Scientist: What is the target?

Colleague: It is a protein from Desulfomicrobiaceae annotated as containing a putative pyridoxamine 5'-phosphate oxidase domain, and our sequence may cover just one domain. The structures and binding effects here are all computed, not measured.

Scientist: The binder is a 123-residue nanobody, numbered sequentially along its chain.

Target: MSDFVDTDVRTRALALMGAERSAVLALCHEGRPRCFQMAVALEAEGRRVYLATSQDSSKYSMLLACPWVCLFFSTARNRDSDPQHAATLEVQGVIEPVAGAHKLQARQLLVARHGALEQFLCNPGTRILAVRMTRLVLTERFQQVAVLDVDS

Starting nanobody: QVQLVESGGGLVQAGGSLRLSCAASESISSFFSVGWFRQAPGPEREFVATIELEGGGTYYRNSVKGRFTISRDNAKNTVYLQMNNMKPEDTAVYYCAARGDYISSSSKGPYYWGQGTQVTVSS

In silico complex, binder last:
Amino acid sequence: MSDFVDTDVRTRALALMGAERSAVLALCHEGRPRCFQMAVALEAEGRRVYLATSQDSSKYSMLLACPWVCLFFSTARNRDSDPQHAATLEVQGVIEPVAGAHKLQARQLLVARHGALEQFLCNPGTRILAVRMTRLVLTERFQQVAVLDVDS
Amino acid sequence: QVQLVESGGGLVQAGGSLRLSCAASESISSFFSVGWFRQAPGPEREFVATIELEGGGTYYRNSVKGRFTISRDNAKNTVYLQMNNMKPEDTAVYYCAARGDYISSSSKGPYYWGQGTQVTVSS
């Protein structure tokens, strides 16, 4: 019963992001959408999602040109029951660079979730970025939608 | 507190050159990147070019690659946009835009903006 009137959308969204190791990054490039699957890690304070890409990638140059992005998480596992049981989360946000002590934190979180990324994250051309969350759209239990504006 | 002042705009004939300057009130090396956007009549500013202040990586909108060059002078706290072989479609208000790291926590969006400088390319 509390699940239907749960006003703590933030807690459920953070739990989903903490459980899902990857997300689809959606971005806009010269008026057209592009999507990329990304390894991600949730910030300890729950306001940012970390990811990494090569400075030489087309995705990095696109993010510098337009920092408004969306991360899409899904619990779907290609099952017939997914339309009824899977949850999705749209995280609307802004790409920010990551520097200083936050870079160390972000690297540690990314490596902890994605042990295979350790070498990539040590390359001097690898850029660690954050998506600062501005809006969360959580869809659960077949079209039950909750929206949270995240201001900071 | 961060102030960005553009200069160097004006009228230029098609095929001509113009150099824009963006002077910052703080050391530009404290920013992640400094770059340029432009706005022709219409609702949106479009990306033109940016330079990363660490490492010096440069990035350009496809339509200006080979014609425009972004550079910096750390001693003068200034970023430059050299615009060559200019075309009428380059006519716009050009804005300097700087990005800090996310710890700087600007609540007004990802950029610190200058006031803009008009560039007009005549045929």

Where does it sit?

Colleague: It covers the target's helix around Y60 and L64, the neighboring P67 and W68, and the stretch from I95 to H102, with R48 and R127 alongside. Each trial is compared with the parent, the best design so far.

Scientist: The first trial is G100N/Y102E/Y111V, all in CDR3.

Colleague: It is predicted to bind worse, with no reliable pose. The parent's Y102 lies against the target's R48, E96, V98 and H102, while its Y111 hydrogen-bonds to the backbone of target L64. Removing both rings and putting a negative charge near E96 could hurt, but the substitutions cannot be separated.

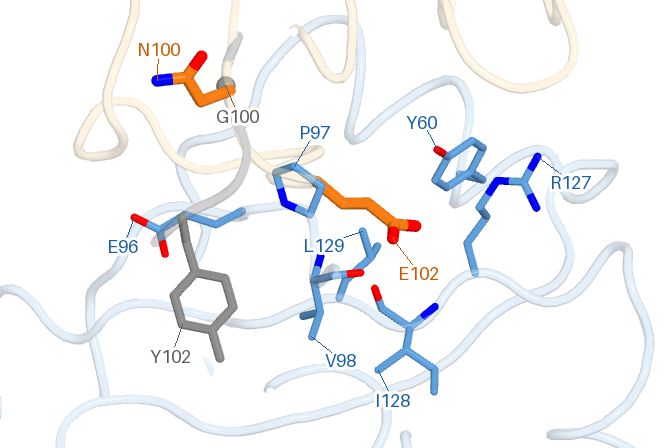
Y102E and G100N overlaid on the parent's pose near target E96, P97 and V98, with old side chains gray, new ones orange and target residues blue. In every panel, a dashed line is a polar contact in that particular model; the description keeps to bonds found in a majority of the models.

Scientist: What about F32W, in CDR1?

Colleague: Predicted affinity rises sharply, making this the new parent. Phenylalanine touched only the target's P97. Tryptophan also reaches Y60, L64, E96 and L129, and hydrogen-bonds to Y60. The larger ring probably bridges helix and strand while supplying a donor that phenylalanine lacks. Elsewhere, the nanobody's E54 gains a salt bridge to target K103.

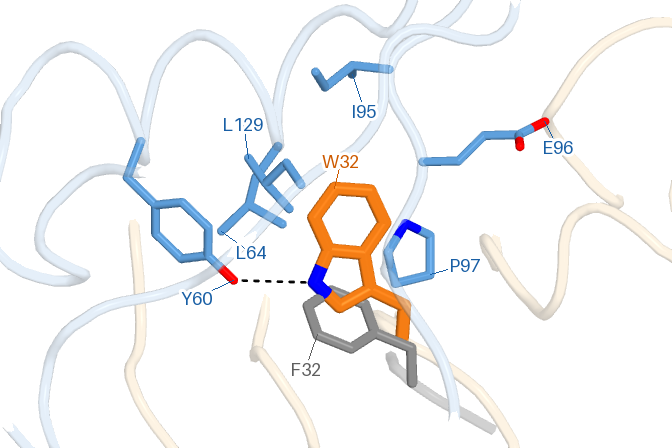
F32W among target Y60, L64, E96, P97 and L129.

Scientist: And W32F/G100L/Y102I?

Colleague: That is predicted to bind far worse. The nanobody's I102 gains a backbone hydrogen bond with target P97, and its L100 only grazes P97, but position 32 shrinks back to its P97 contact. Given the previous trial, losing tryptophan is the likeliest cause.

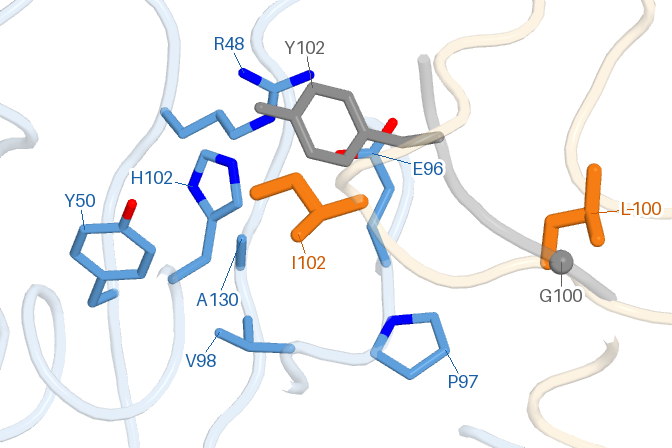
Y102I and G100L near target R48, P97, V98 and H102, with the parent overlaid on the new pose.

Scientist: What does E54L do in CDR2?

Colleague: It is strongly disfavored by the calculation, and the pose becomes uncertain. Glutamate formed salt bridges with the target's K103 and R127. Leucine cannot pair with either, which suggests this basic patch wants a negative charge.

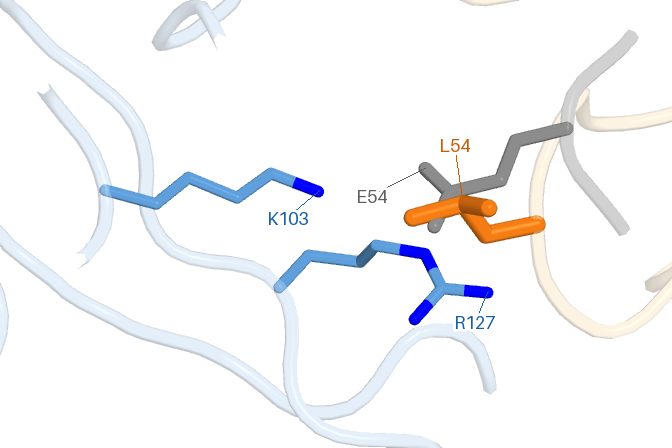
E54L beside target K103 and R127.

Scientist: Take D101Y/Y102M, in CDR3.

Colleague: Predicted affinity is essentially unchanged, so the parent stays. Tyrosine rests on the target's P97 and A99, where aspartate had no lasting contact. Methionine, however, gives up the old ring's contacts with target R48 and E96. Gain and loss may cancel.

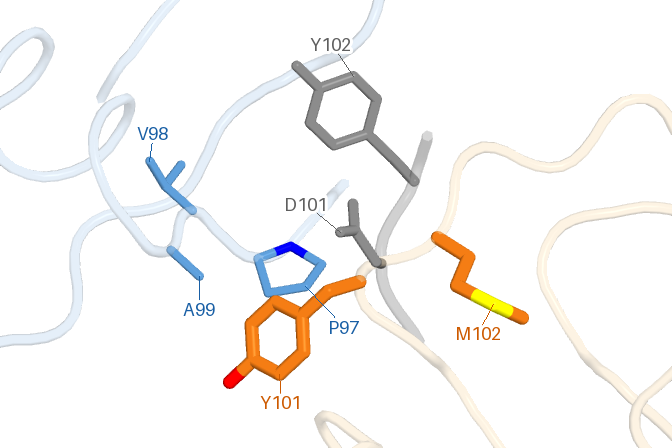
D101Y and Y102M near target P97, V98 and A99, with the parent overlaid on the new pose.

Scientist: How about I103G?

Colleague: It comes out level in the prediction and is not kept. Isoleucine had no steady contact in this parent, and glycine just brushes the target's E96. A new hydrogen bond from nanobody S105 to target R132 brings no evident benefit.

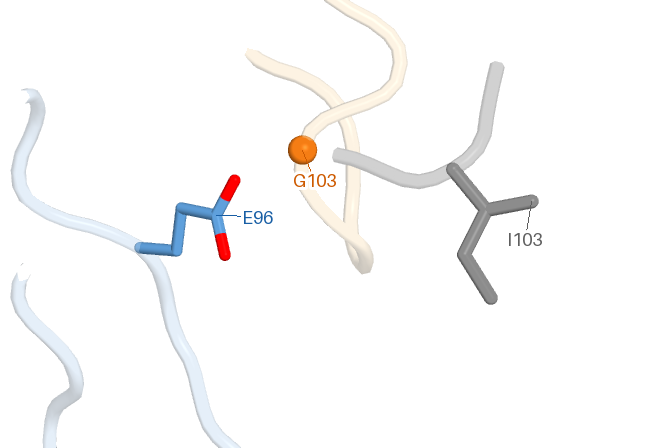
I103G near target E96, with the parent overlaid on the new pose.

Scientist: What happens with E52Q/G109V, in CDR2 and CDR3?

Colleague: The pair is expected to reduce affinity. Glutamine keeps the hydrogen bond to target Y60 but, being neutral, loses the R127 salt bridge. Valine meets the target's E96 and P97, the pose shifts, and the nanobody's W32 leaves Y60. Either lost charge or added bulk could be responsible.

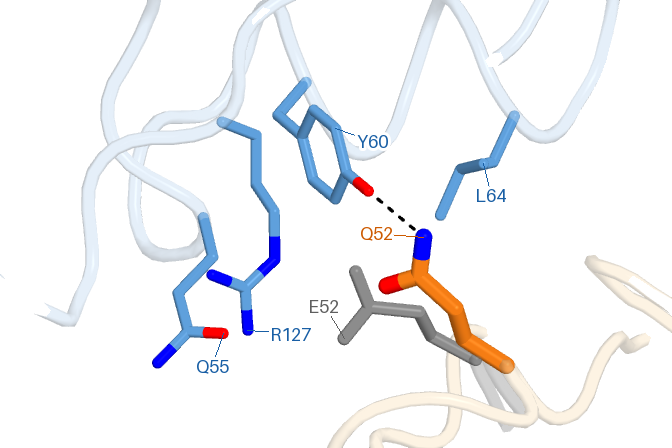
E52Q beside target Y60 and R127.

Scientist: Next is W32Y/S33A/T50K, across CDR1 and CDR2.

Colleague: Predicted affinity falls steeply, and no dependable pose emerges. All three parent residues touch the target's L64, though serine only lightly. Tyrosine may not reproduce tryptophan's broad fit, and lysine brings charge to a hydrophobic spot, but neither is tested alone.

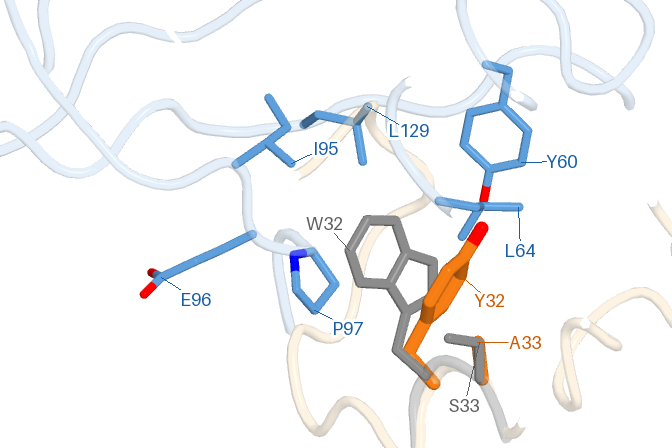
W32Y and S33A overlaid on the parent's pose near target Y60, L64 and P97.

Scientist: And Y59L/Y102F/G109S?

Colleague: It comes out behind in the prediction. In CDR2, leucine touches the target's S61 and A65 but loses tyrosine's packing on Y60 and L64 and its hydrogen bond to the Q55 backbone. In CDR3, phenylalanine keeps target E96 but not R48, and serine makes no steady contact. Salt bridges to target K103 and E30 also disappear, so the cost may be shared.

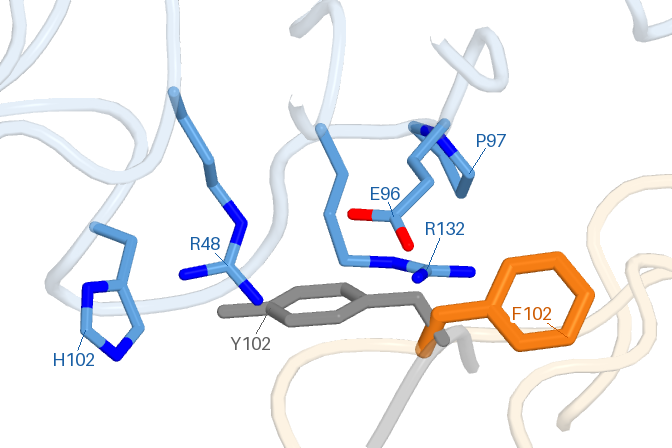
Y102F near target R48, E96 and H102.

Scientist: Suppose earlier substitutions are combined as D101Y/Y102M/I103G.

Colleague: Together they are predicted to bind better, and they become the parent. The nanobody's Y101 again covers target P97 and A99. Its M102 now reaches the target's R48, Y50, V98 and H102 and forms a backbone hydrogen bond with P97. Glycine makes no steady contact, but its flexibility may let methionine settle in. The gain comes despite lost salt bridges to target K103 and E30, and neither part achieved it separately.

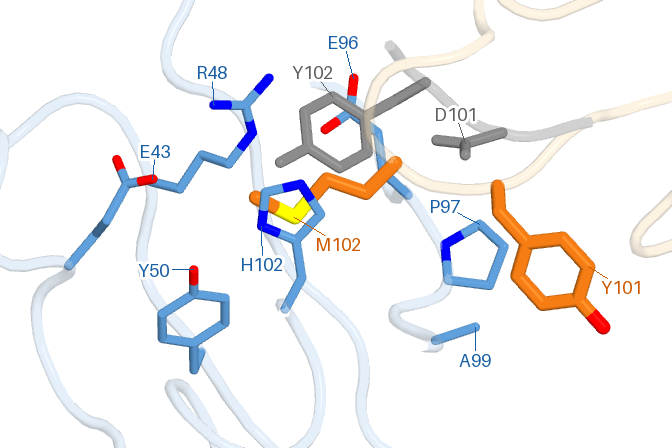
D101Y and Y102M near target R48, Y50, P97, A99 and H102, with the parent overlaid on the new pose.

Scientist: What about G55S/R99Y?

Colleague: The calculation favors it, so both are carried forward. In CDR3, arginine hydrogen-bonded to the target backbone at L63 and L64 and touched P67. Tyrosine packs against L64, P67 and P97 and bonds to the I95 backbone. A ring plausibly suits these nonpolar neighbors. In CDR2, serine skims target R127 as glycine did, so tyrosine looks more important, though it is not isolated.

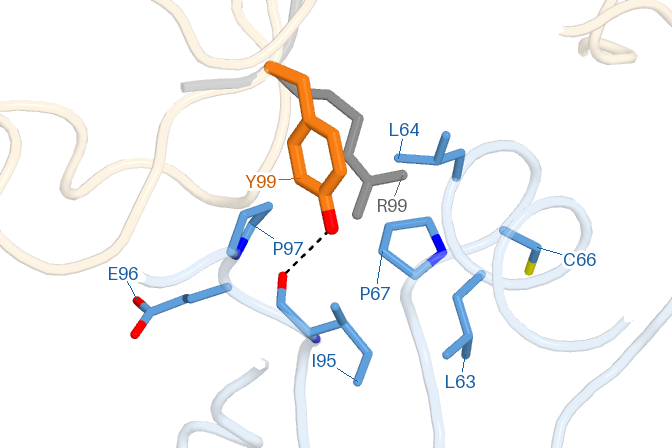
R99Y among target L64, P67, I95 and P97.

Scientist: How does Y101G/S105R fare?

Colleague: It falls far behind in the prediction. Glycine hardly touches target P97, where the ring had rested, and arginine, like serine before it, finds no stable partner. The nanobody's M102 also loses its contact with target Y50 and its backbone bond to P97. Tyrosine may have been bracing the loop.

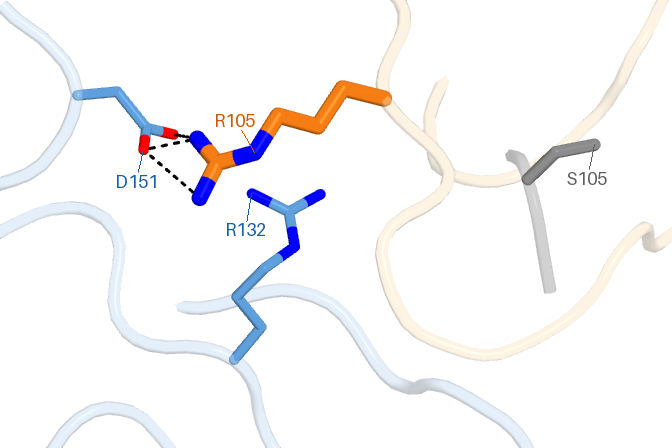
S105R near target R132 and D151, with the parent overlaid on the new pose.

Scientist: Consider S55E/Y59F/Y99I.

Colleague: Predicted affinity falls. Glutamate lies against the target's R127 without forming a salt bridge, and phenylalanine preserves packing on Y60 and L64. Isoleucine keeps only target P97, giving up L64, P67 and the I95 hydrogen bond. The nanobody's Y101 also slips off P97. Position 99 is the likeliest source of the drop.

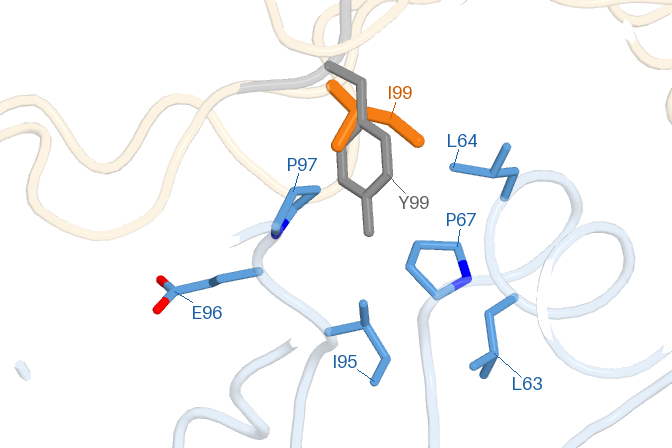
Y99I near target L64, P67, I95 and P97.

Scientist: And W32F/Y59D/G103P?

Colleague: They are expected to reduce affinity greatly, and the nanobody adopts a different pose. Position 32 leaves the target's Y60 and P97 for E96, V98 and H102. Aspartate abandons the helix to pair with target K103 and R127, while proline grazes S152. The new salt bridges apparently cannot make up for the original aromatic contacts.

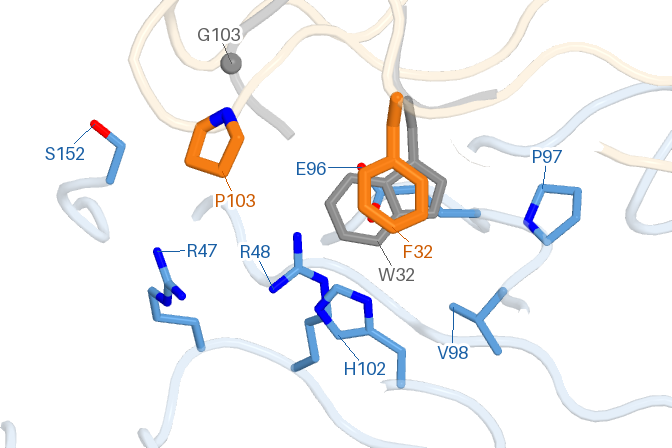
W32F and G103P near target E96, V98, H102 and S152, with the parent overlaid on the new pose.

Scientist: What about T50P/Y59F, both in CDR2?

Colleague: This comes out ahead in the prediction and becomes the parent. Proline keeps threonine's contact with target L64, while the ring at 59 moves from the target's Y60 and L64 to H29, S61 and A65. The nanobody's W32 regains packing on Y60 and L64, and its framework F47 reaches H29. Phenylalanine did not move this way alongside T50, so proline may help reposition it.

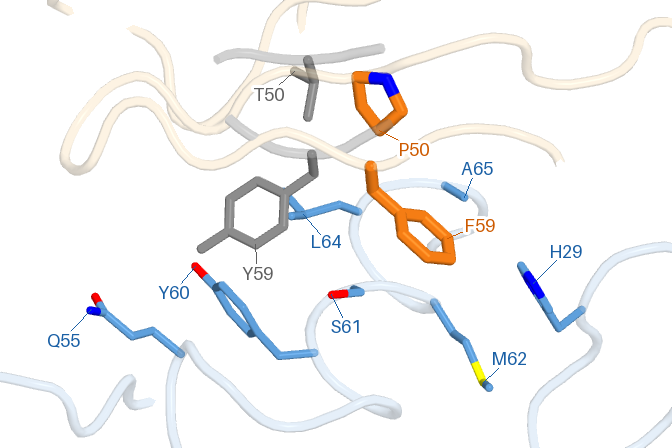
T50P and Y59F near target H29, S61, L64 and A65.

Scientist: How does F59Y/Y101F compare?

Colleague: It is predicted to bind much worse. Tyrosine at 59 hydrogen-bonds to the target's Q55 backbone and touches S61 and L64, but leaves H29 and A65. Phenylalanine at 101 retains target P97 and A99. The shift at 59 may matter, though these contacts don't readily explain so large a drop.

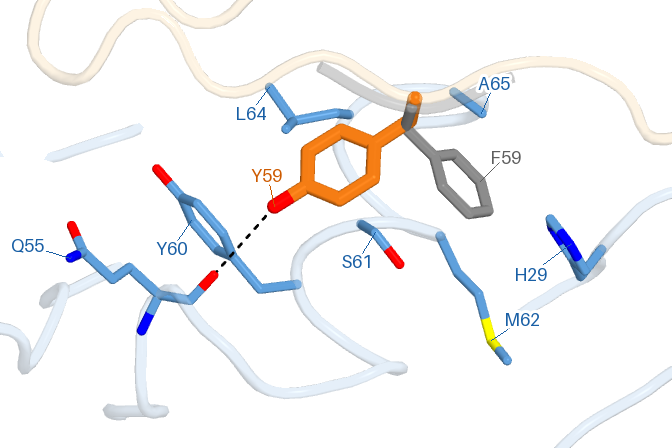
F59Y near target H29, Q55, S61, L64 and A65.

Scientist: And S33H, in CDR1?

Colleague: The calculation strongly disfavors it. Serine only brushed the target's L64, whereas histidine packs against it and bonds to its backbone. Yet the nanobody's Y99 and Y101 both lose target P97, and its R61 loses the salt bridge to E30. The added bulk probably displaces more useful contacts.

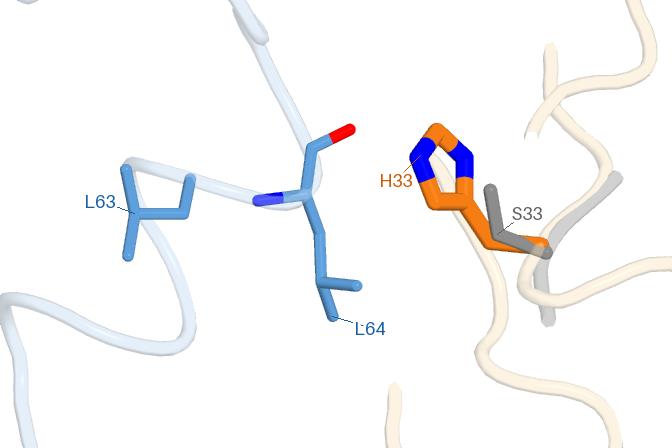
S33H beside target L63 and L64.

Scientist: Which design is best overall?

Colleague: The parent from the T50P/Y59F trial, carrying F32W/T50P/G55S/Y59F/R99Y/D101Y/Y102M/I103G. It is predicted to bind far better than the start, with a confidently modelled interface.

Final nanobody: QVQLVESGGGLVQAGGSLRLSCAASESISSFWSVGWFRQAPGPEREFVAPIELESGGTFYRNSVKGRFTISRDNAKNTVYLQMNNMKPEDTAVYYCAAYGYMGSSSSKGPYYWGQGTQVTVSS

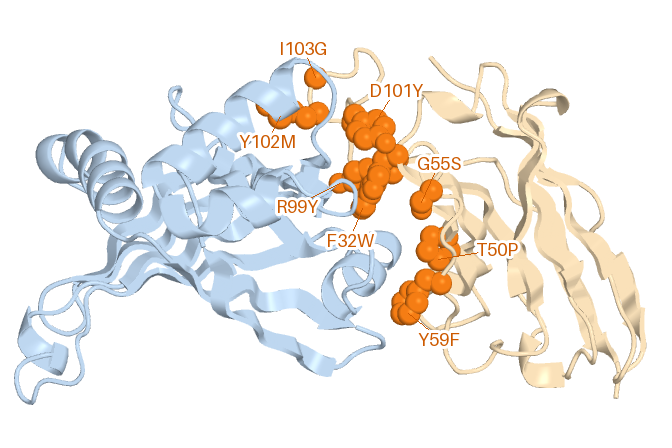
The final complex, with the target pale blue, the nanobody pale orange and side chains that differ from the start as orange spheres.

Scientist: So what does this target want from a binder?

Colleague: The predictions favor aromatic coverage of its Y60, L64, P67 and P97. The clearest support is for tryptophan at nanobody position 32, spanning helix and strand and hydrogen-bonding to Y60. Tyrosines at 99 and 101 add packing on target P97. Methionine at 102, with glycine after it, fits the patch around the target's R48, Y50, V98 and H102. Proline at 50 with phenylalanine at 59 suits the helix and target H29.

At the edges, the predictions favor acidic side chains facing target R127, at 54 and probably 52, while the nanobody's R61 pairs with target E30. They argue against bulk at 33, a hydrophobic replacement at 54, and smaller side chains at 32, 99 or 101, although the evidence for 99 and 101 comes from combined substitutions. Above all, avoid gaining a local contact by dislodging the rings around the target's Y60 and P97.